Target, the head-to-tail stopper: MSEFGGQTVTFVAYANTGTRKPLGGYQQSETLTAVTGCRHRPLSARETAEYDVNVATMVWKTTAPPEPAVLAARQHGEIRVDGVAYKIIAGPQHHVDMDGQPFKVTILSQRQTS

Starting minibinder: HVSEAALRRRAREEFSLFDPREGRRRVRVRLAGEEVEIKIYPDDDPDPDGRPLASIYVRTSSGQRYDFIAKEEFQLRR

Co-folded model of the target and the binder:
């Protein structure tokens, strides 16, 4: 079992339920998938330069095992760490090892604040 | 258009020359009629086993993009 850190990151997925709303559209459900073994931290100075990140708001990097919920994550999606919501701004970036096997996924996000 | 396996093989060769103390390695080569850029950096994430990781970014002139991870288990040798 691969562990990149001791944090649990919750991946949020929304799906239509097949139930129609009275005013049109579909009722949506929220699916939460907790993924253990993650590391969620601010982007380092080296990574900021390499990724050419040009934003005033602090960017966070999540490193996660390549679980199905992680592989399904999309830009503009949501993850939660310790109850704090983050919006995915880049990724998921799928990394393979030198034998072609899935190794890790990295995600860049920004804390959603009010 | 270059196969992923060929790109990964070349990335492995270039990684064998990587010295993480130097910060990065950037190589531009021609493979199968395409320009291929390979950039190798020490990865800031810990390896699960505590060994250093290297991130390897491969980009081709036709627009192919691959991201590989290698552990620092090769040494610079002649």
């Amino acid at each position: 079992m691969s562990e990149f850190g001791g944090q649990t990151v919750t991946f949020v997925a929304y799906a239509n339920t097949g139930t129609r709303k009275p005013l049109g559209g579909y009722q949506q459900s929220e699916t939460l998938t907790a993924v253990t073994g993650c590391r969620h931290r601010p982007l380092s100075a080296r990574e900021t330069a390499e990724y050419d990140v040009n934003v005033a708001t602090m960017v966070w990097k999540t490193t996660a095992p390549p679980e199905p919920a992680v592989l399904a994550a999309r830009q503009h999606g949501e993850i939660r760490v310790d109850g704090v919501a983050y919006k995915i701004i880049a990724g998921p970036q799928h990394h393979v090892d030198m034998d072609g096997q899935p190794f890790k996924v990295t995600i860049l996000s920004q804390r959603q604040t009010s | 258009h270059v196969s992923e396996a060929a790109l990964r093989r070349r990335a492995r060769e270039e990684f064998s020359l990587f010295d993480p103390r130097e910060g990065r390695r950037r190589v531009r080569v021609r493979l199968a009629g395409e320009e291929v850029e390979i950039k190798i950096y020490p990865d800031d994430d810990p390896d699960p086993d505590g060994r250093p990781l290297a991130s390897i970014y491969v980009r081709t002139s036709s627009g192919q993009r691959y991201d590989f991870i290698a552990k620092e288990e090769f040494q610079l040798r002649r």

All structures and outcomes described here were computational predictions, and none was measured in a laboratory.

## Mutant 1: I69M

I69M was predicted to bind more weakly than the starting design, which remained the incumbent. In the binder's fourth strand, I69 had rested against target H95, F103 and K104 and formed a backbone hydrogen bond with target V96. The mutant could not be placed reliably on the target. Flexible methionine may have supported the strand less well than β-branched isoleucine.

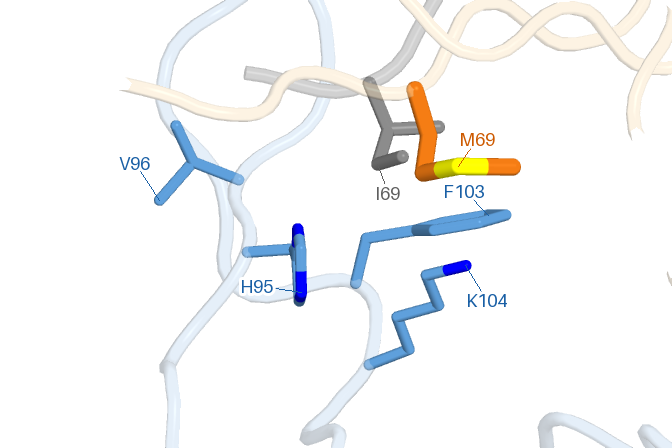
I69M near target H95, V96, F103 and K104, with the old side chain gray, the new one orange and target residues blue. In every panel, a dashed line is a polar contact in that particular model; only those that persist from model to model count as bonds in the text.

## Mutant 2: I69V

Predicted affinity increased with I69V. Valine gave up the contact with target K104 but kept those with H95 and F103, along with the backbone bond to V96. The site appeared to suit a smaller side chain that retained β-branching, which favors an extended strand. I69V was carried forward.

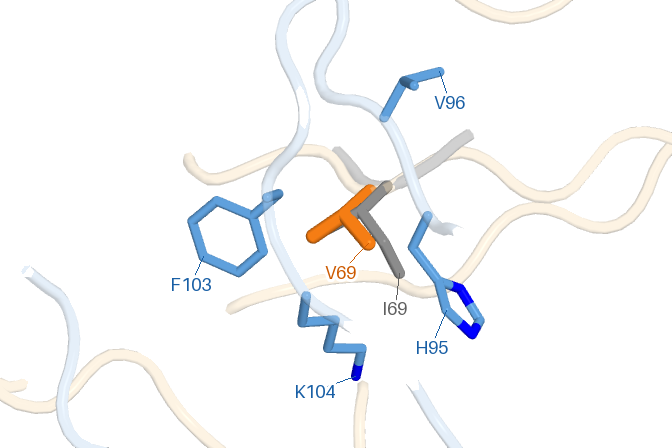
I69V beside target H95, V96, F103 and K104.

## Mutant 3: R8L

R8L was predicted to be severely damaging and was discarded. R8, in the binder's first helix, had lain against M98 and G100 in a target loop, whereas the mutant had no dependable binding arrangement. Leucine, although hydrophobic, probably lacked the reach to cover this loop as arginine had.

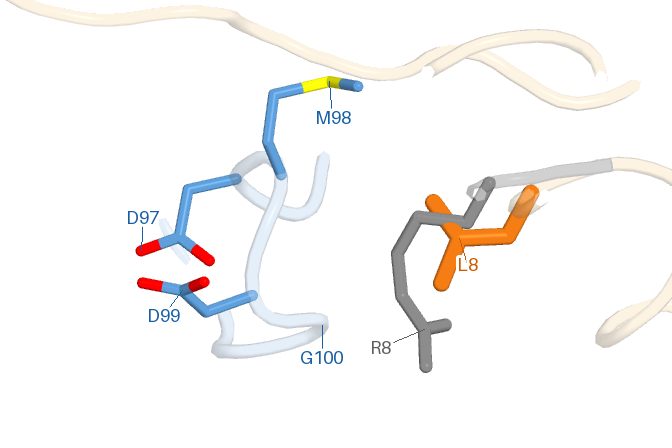
R8L with target D97, M98, D99 and G100.

## Mutant 4: F68M

F68M lowered predicted affinity, leaving the incumbent in place. Both side chains at this fourth-strand position touched target V96 and M98. Elsewhere, binder V69 gained contact with target K104, and binder Y57 lost contact with target E50. A rigid aromatic ring may have covered the hydrophobic patch better than a flexible chain.

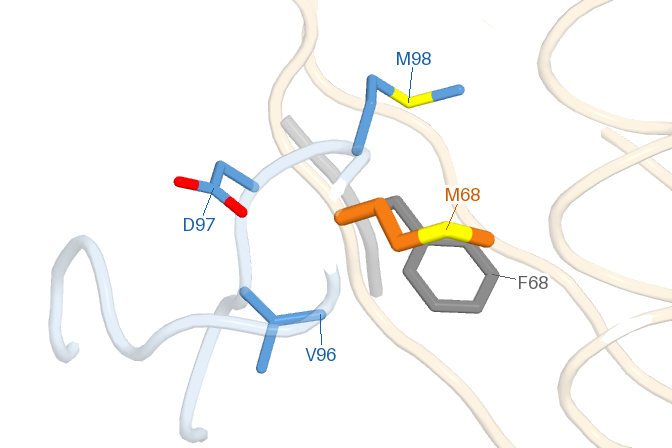
F68M alongside target V96, D97 and M98.

## Mutant 5: R12K+Y57P+V69D

R12K+Y57P+V69D was predicted to bind far more weakly and was dropped. In the incumbent, R12 had contacted target M98 and formed a salt bridge with D99, Y57 had touched target E50, and V69 had met target H95 and F103. No reliable complex emerged for the mutant. Proline could have disrupted the third strand, and aspartate put a charge beside an aromatic surface, but the individual effects could not be separated.

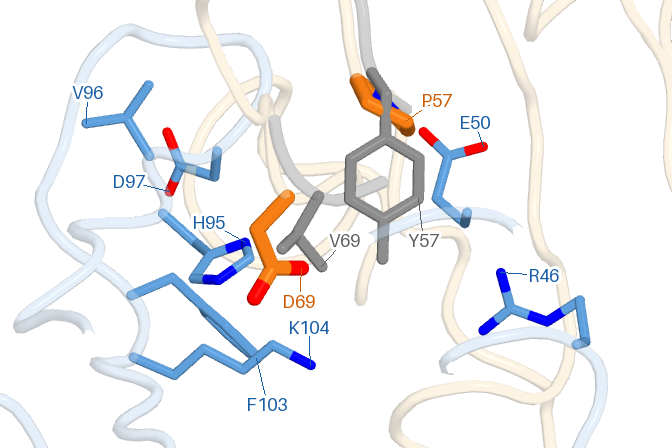
V69D and Y57P overlaid on the earlier design's pose, near target E50, H95, V96 and F103.

## Mutant 6: D45Y

Predicted affinity fell sharply with D45Y, which was rejected. Binder loop residue D45 had formed salt bridges with target R41 and K61 and a hydrogen bond with T63. The mutant's placement was uncertain, but a bulky, neutral ring was presumably a poor replacement for a carboxylate in this basic patch.

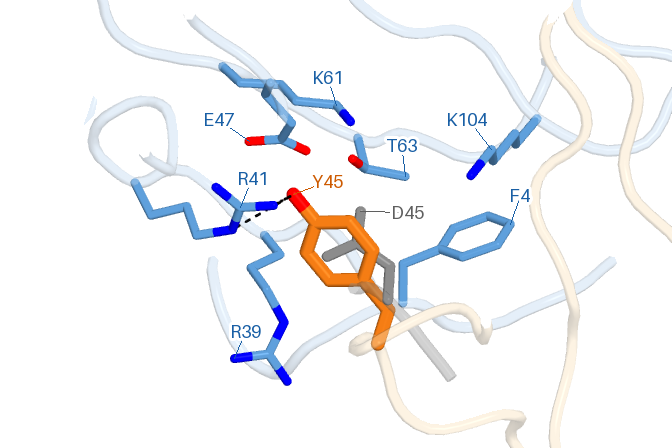
D45Y among target R39, R41, K61, T63 and K104.

## Mutant 7: F74D

F74D was predicted to be advantageous and joined I69V in the incumbent. Binder loop residue F74 had made no consistent target contact, whereas aspartate touched target M98, and binder V69 also reached target D97. With no new salt bridge, the gain may have reflected a local adjustment of the loop more than charge pairing.

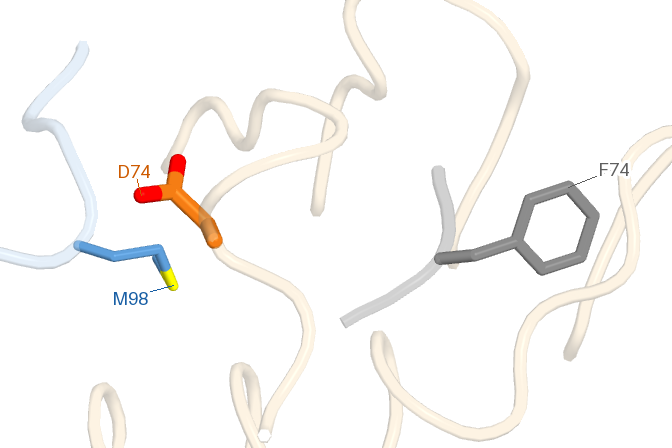
F74D near target M98, with the old binder overlaid on the new pose.

## Mutant 8: K39R

K39R left predicted affinity essentially unchanged and was not adopted. K39, in the binder's second strand, had formed a salt bridge with target E50, which arginine only grazed. Binder P42 gained a backbone hydrogen bond to target R46, while binder D67 lost its hydrogen bond to target Q93. These changes may have offset one another.

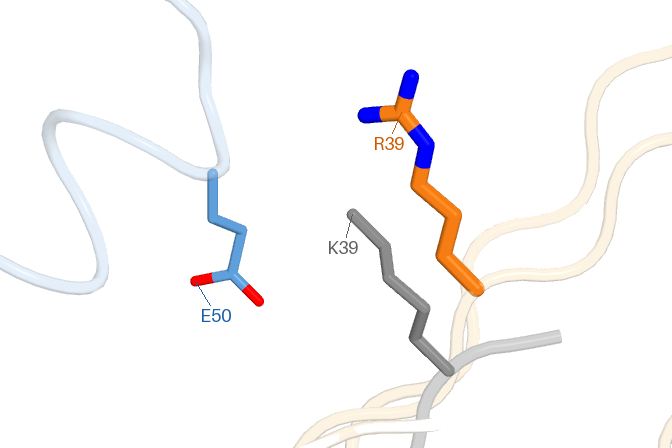
Binder K39R beside target E50.

## Mutant 9: D45W

D45W was predicted to bind much more weakly, so the incumbent stood. Tryptophan lay against target R39 and R41 but lost aspartate's salt bridges with R39, R41 and K61 and its hydrogen bond to T63. Removing a negative charge near target E47 evidently did not compensate. Together with D45Y, this suggested that the site required a small acidic side chain.

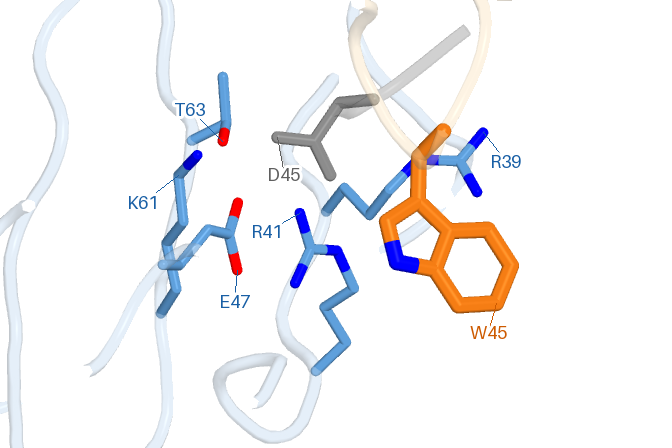
D45W with target R39, R41, E47, K61 and T63.

## Mutant 10: V69W

V69W caused a large decrease in predicted affinity and was discarded. The incumbent's valine had contacted target D97 and F103 while its backbone paired with V96. The mutant yielded no trustworthy complex, possibly because the indole was too large to let the two backbones approach.

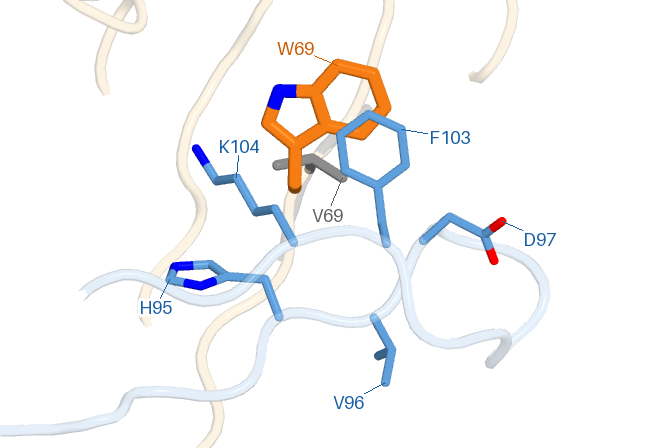
V69W near target H95, V96, D97, F103 and K104.

## Mutant 11: R12A

R12A was predicted to be damaging and was not retained. Arginine had extended from the binder's first helix to lie against target M98, which alanine scarcely reached. Binder R77 gained a salt bridge with target D99, but this apparently did not make up for the reduced coverage of the methionine.

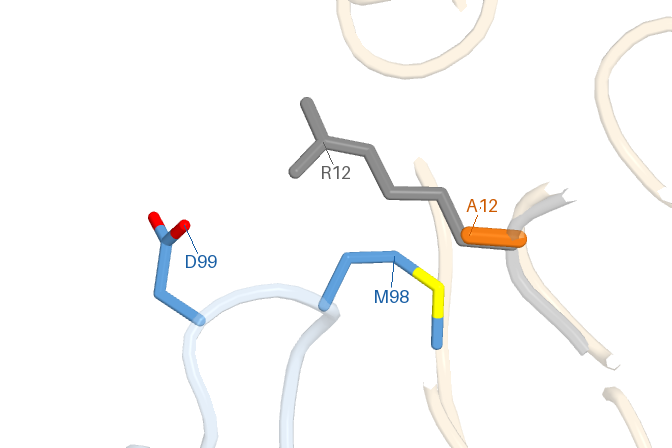
R12A beside target M98 and D99.

## Mutant 12: P46D

Predicted binding weakened with P46D, and proline was kept. Binder P46 had made a backbone hydrogen bond to target R39. Aspartate instead formed salt bridges with target K61 and K104 and a hydrogen bond with T63, but sat near the like-charged E47. Neighboring binder D45 also lost its salt bridge to target R39. That loss, repulsion or greater loop flexibility may have outweighed the new pairings.

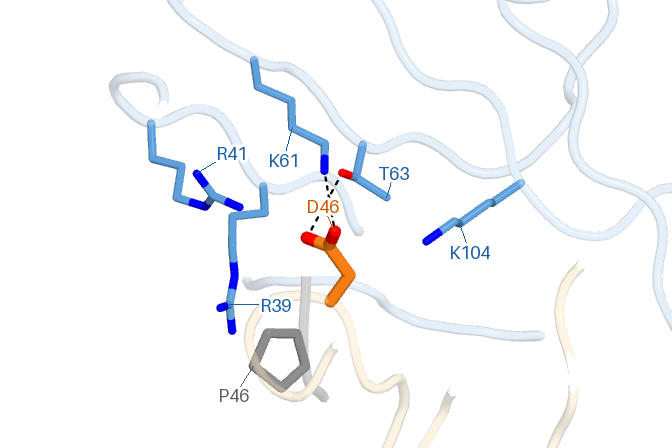
P46D near target R39, K61, T63 and K104, with the old binder overlaid on the new pose.

## Mutant 13: Y57K

Y57K was predicted to be tolerated, without displacing the incumbent. Tyrosine in the binder's third strand had leaned on target E50, whereas lysine only brushed target Q93. Binder P42 and D44 gained backbone hydrogen bonds to target R46 and R39, respectively. The tyrosine contact therefore seemed dispensable.

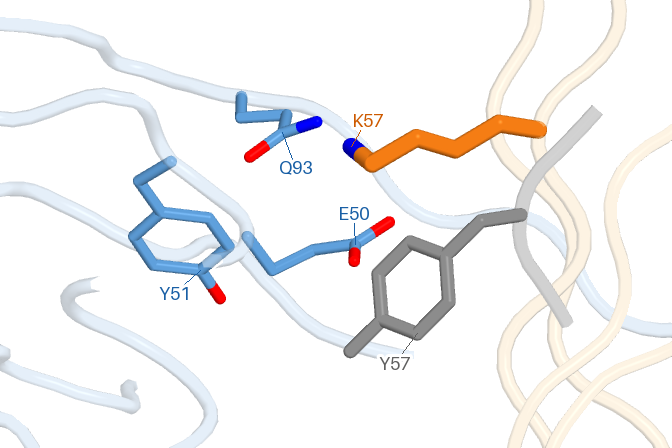
Y57K with target E50, Y51 and Q93.

## Mutant 14: R8L

R8L, now made in an incumbent carrying F74D, was again predicted to bind more weakly, though by a smaller margin. Leucine kept the contact with target M98 but lost G100, consistent with insufficient reach. Binder R12 gained a hydrogen bond to the target M98 backbone and a salt bridge with D99, which may have softened the loss. R8 was retained.

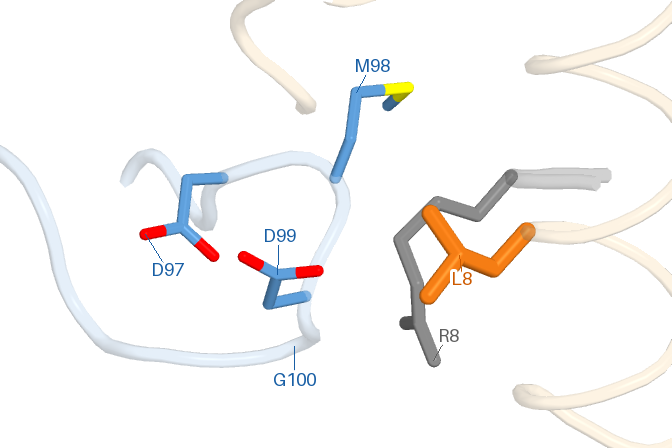
R8L alongside target D97, M98, D99 and G100.

## Mutant 15: F15A+Y57F+D67I

F15A+Y57F+D67I was predicted to bind more tightly, and all three mutations were carried forward. In the binder's fourth strand, I67 lost aspartate's hydrogen bond to target Q93 but still lay against Q93 and H95 and paired with the V96 backbone. Binder F57 made only glancing contact with target Y51, and helix position 15 had no persistent target contact before or after. Isoleucine's strand preference and nonpolar surface offered a plausible explanation, but no mutation could be credited individually.

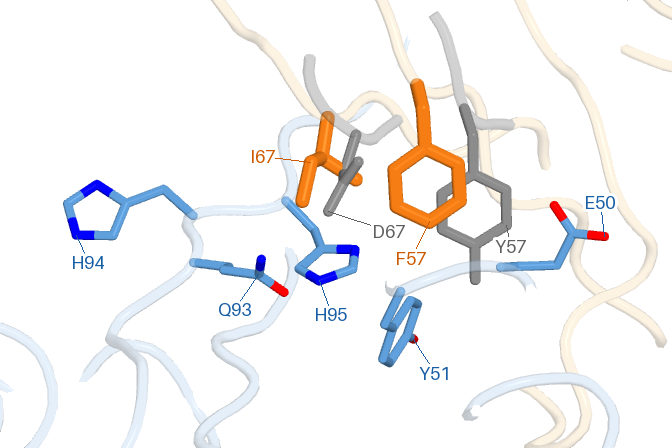
D67I and Y57F with target E50, Y51, Q93, H94 and H95.

## Mutant 16: R8M+V69Y+K71R

R8M+V69Y+K71R was predicted to be highly damaging and was rejected. The binder shifted, and its M8 met target V96 instead of M98 and G100. Binder Y69 hydrogen-bonded to target K61 but lost the backbone pairing with V96, while binder R71 touched target F103 without lysine's salt bridge to D97. The bulky tyrosine may have displaced the strand, although its effect was not isolated.

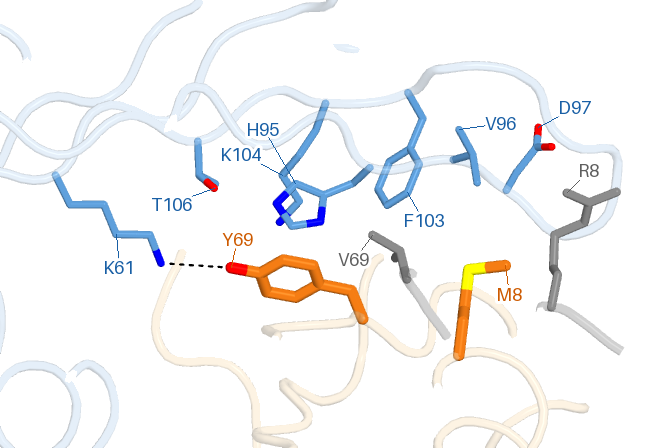
V69Y and R8M among target K61, H95, V96, F103 and K104.

## Mutant 17: V69T

V69T increased predicted affinity and entered the incumbent. Threonine preserved the backbone bond to target V96 and the contact with F103 while adding a hydrogen bond to H95. Elsewhere, binder I56 reached target M98, and binder D45 lost its salt bridge with target K61. Threonine probably suited the site by combining valine's compact, branched shape with a polar partner for the histidine.

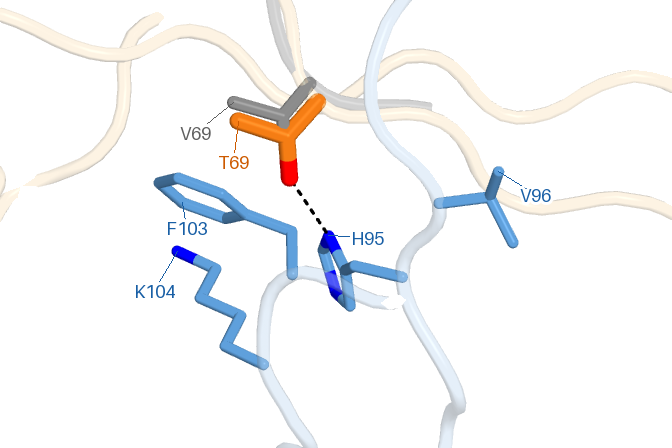
V69T beside target H95, V96, F103 and K104.

## Mutant 18: R12Y

Much weaker binding was predicted for R12Y, which was dropped. Tyrosine touched target D97 and M98 and kept a hydrogen bond to the M98 backbone, but lost the salt bridge with D99. Binder I56 and F68 also lost contact with target M98. Because alanine had been less damaging in an earlier incumbent, the ring may have disturbed neighboring contacts in addition to removing the charge.

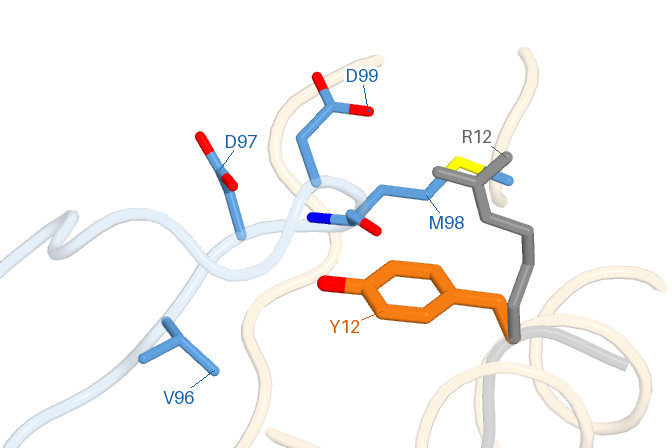
R12Y near target V96, D97, M98 and D99.

## Mutant 19: Y41R

Y41R made little difference to predicted affinity and was not adopted. Tyrosine in the binder's second strand had rested on target E50; arginine added a salt bridge to it and a hydrogen bond to target Y51. Binder I56 lost contact with target M98, and binder K71 lost its salt bridge with target D97, perhaps canceling those gains.

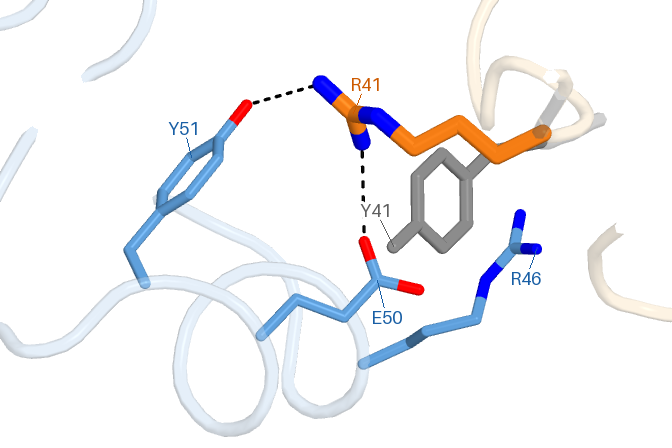
Binder Y41R with target R46, E50 and Y51.

## Final design and target preferences

The best design overall was mutant 17, which carried F15A+Y57F+D67I+I69T+F74D relative to the starting design and was predicted to bind far more tightly than it.

Final minibinder: HVSEAALRRRAREEASLFDPREGRRRVRVRLAGEEVEIKIYPDDDPDPDGRPLASIFVRTSSGQRYIFTAKEEDQLRR

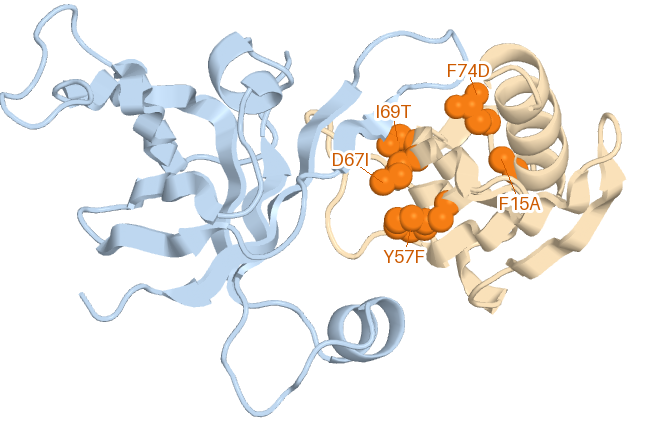
The final complex, with the target pale blue, the binder pale orange and side chains that differ from the start as orange spheres.

The predictions favored a binder strand paired with the backbone of target V96 through positions 67 and 69. Position 69 did best with a small β-branched residue, particularly threonine, which hydrogen-bonded to target H95 while touching F103. Methionine and tryptophan were disfavored there, as were combinations containing aspartate or tyrosine. Phenylalanine was preferred to methionine at binder position 68, and isoleucine at 67 belonged to a favorable combination.

Two other regions appeared to carry the interface. The target loop from M98 to G100 favored long, basic arginines at binder positions 8 and 12, with leucine at 8 and alanine or tyrosine at 12 best avoided. The basic patch around target R39 and R41 favored aspartate at binder position 45 over large aromatic residues, and did not reward another aspartate in place of binder P46. By contrast, binder positions 39, 41 and 57, near target E50, tolerated the substitutions tried, and added contacts there brought no predicted gain in affinity.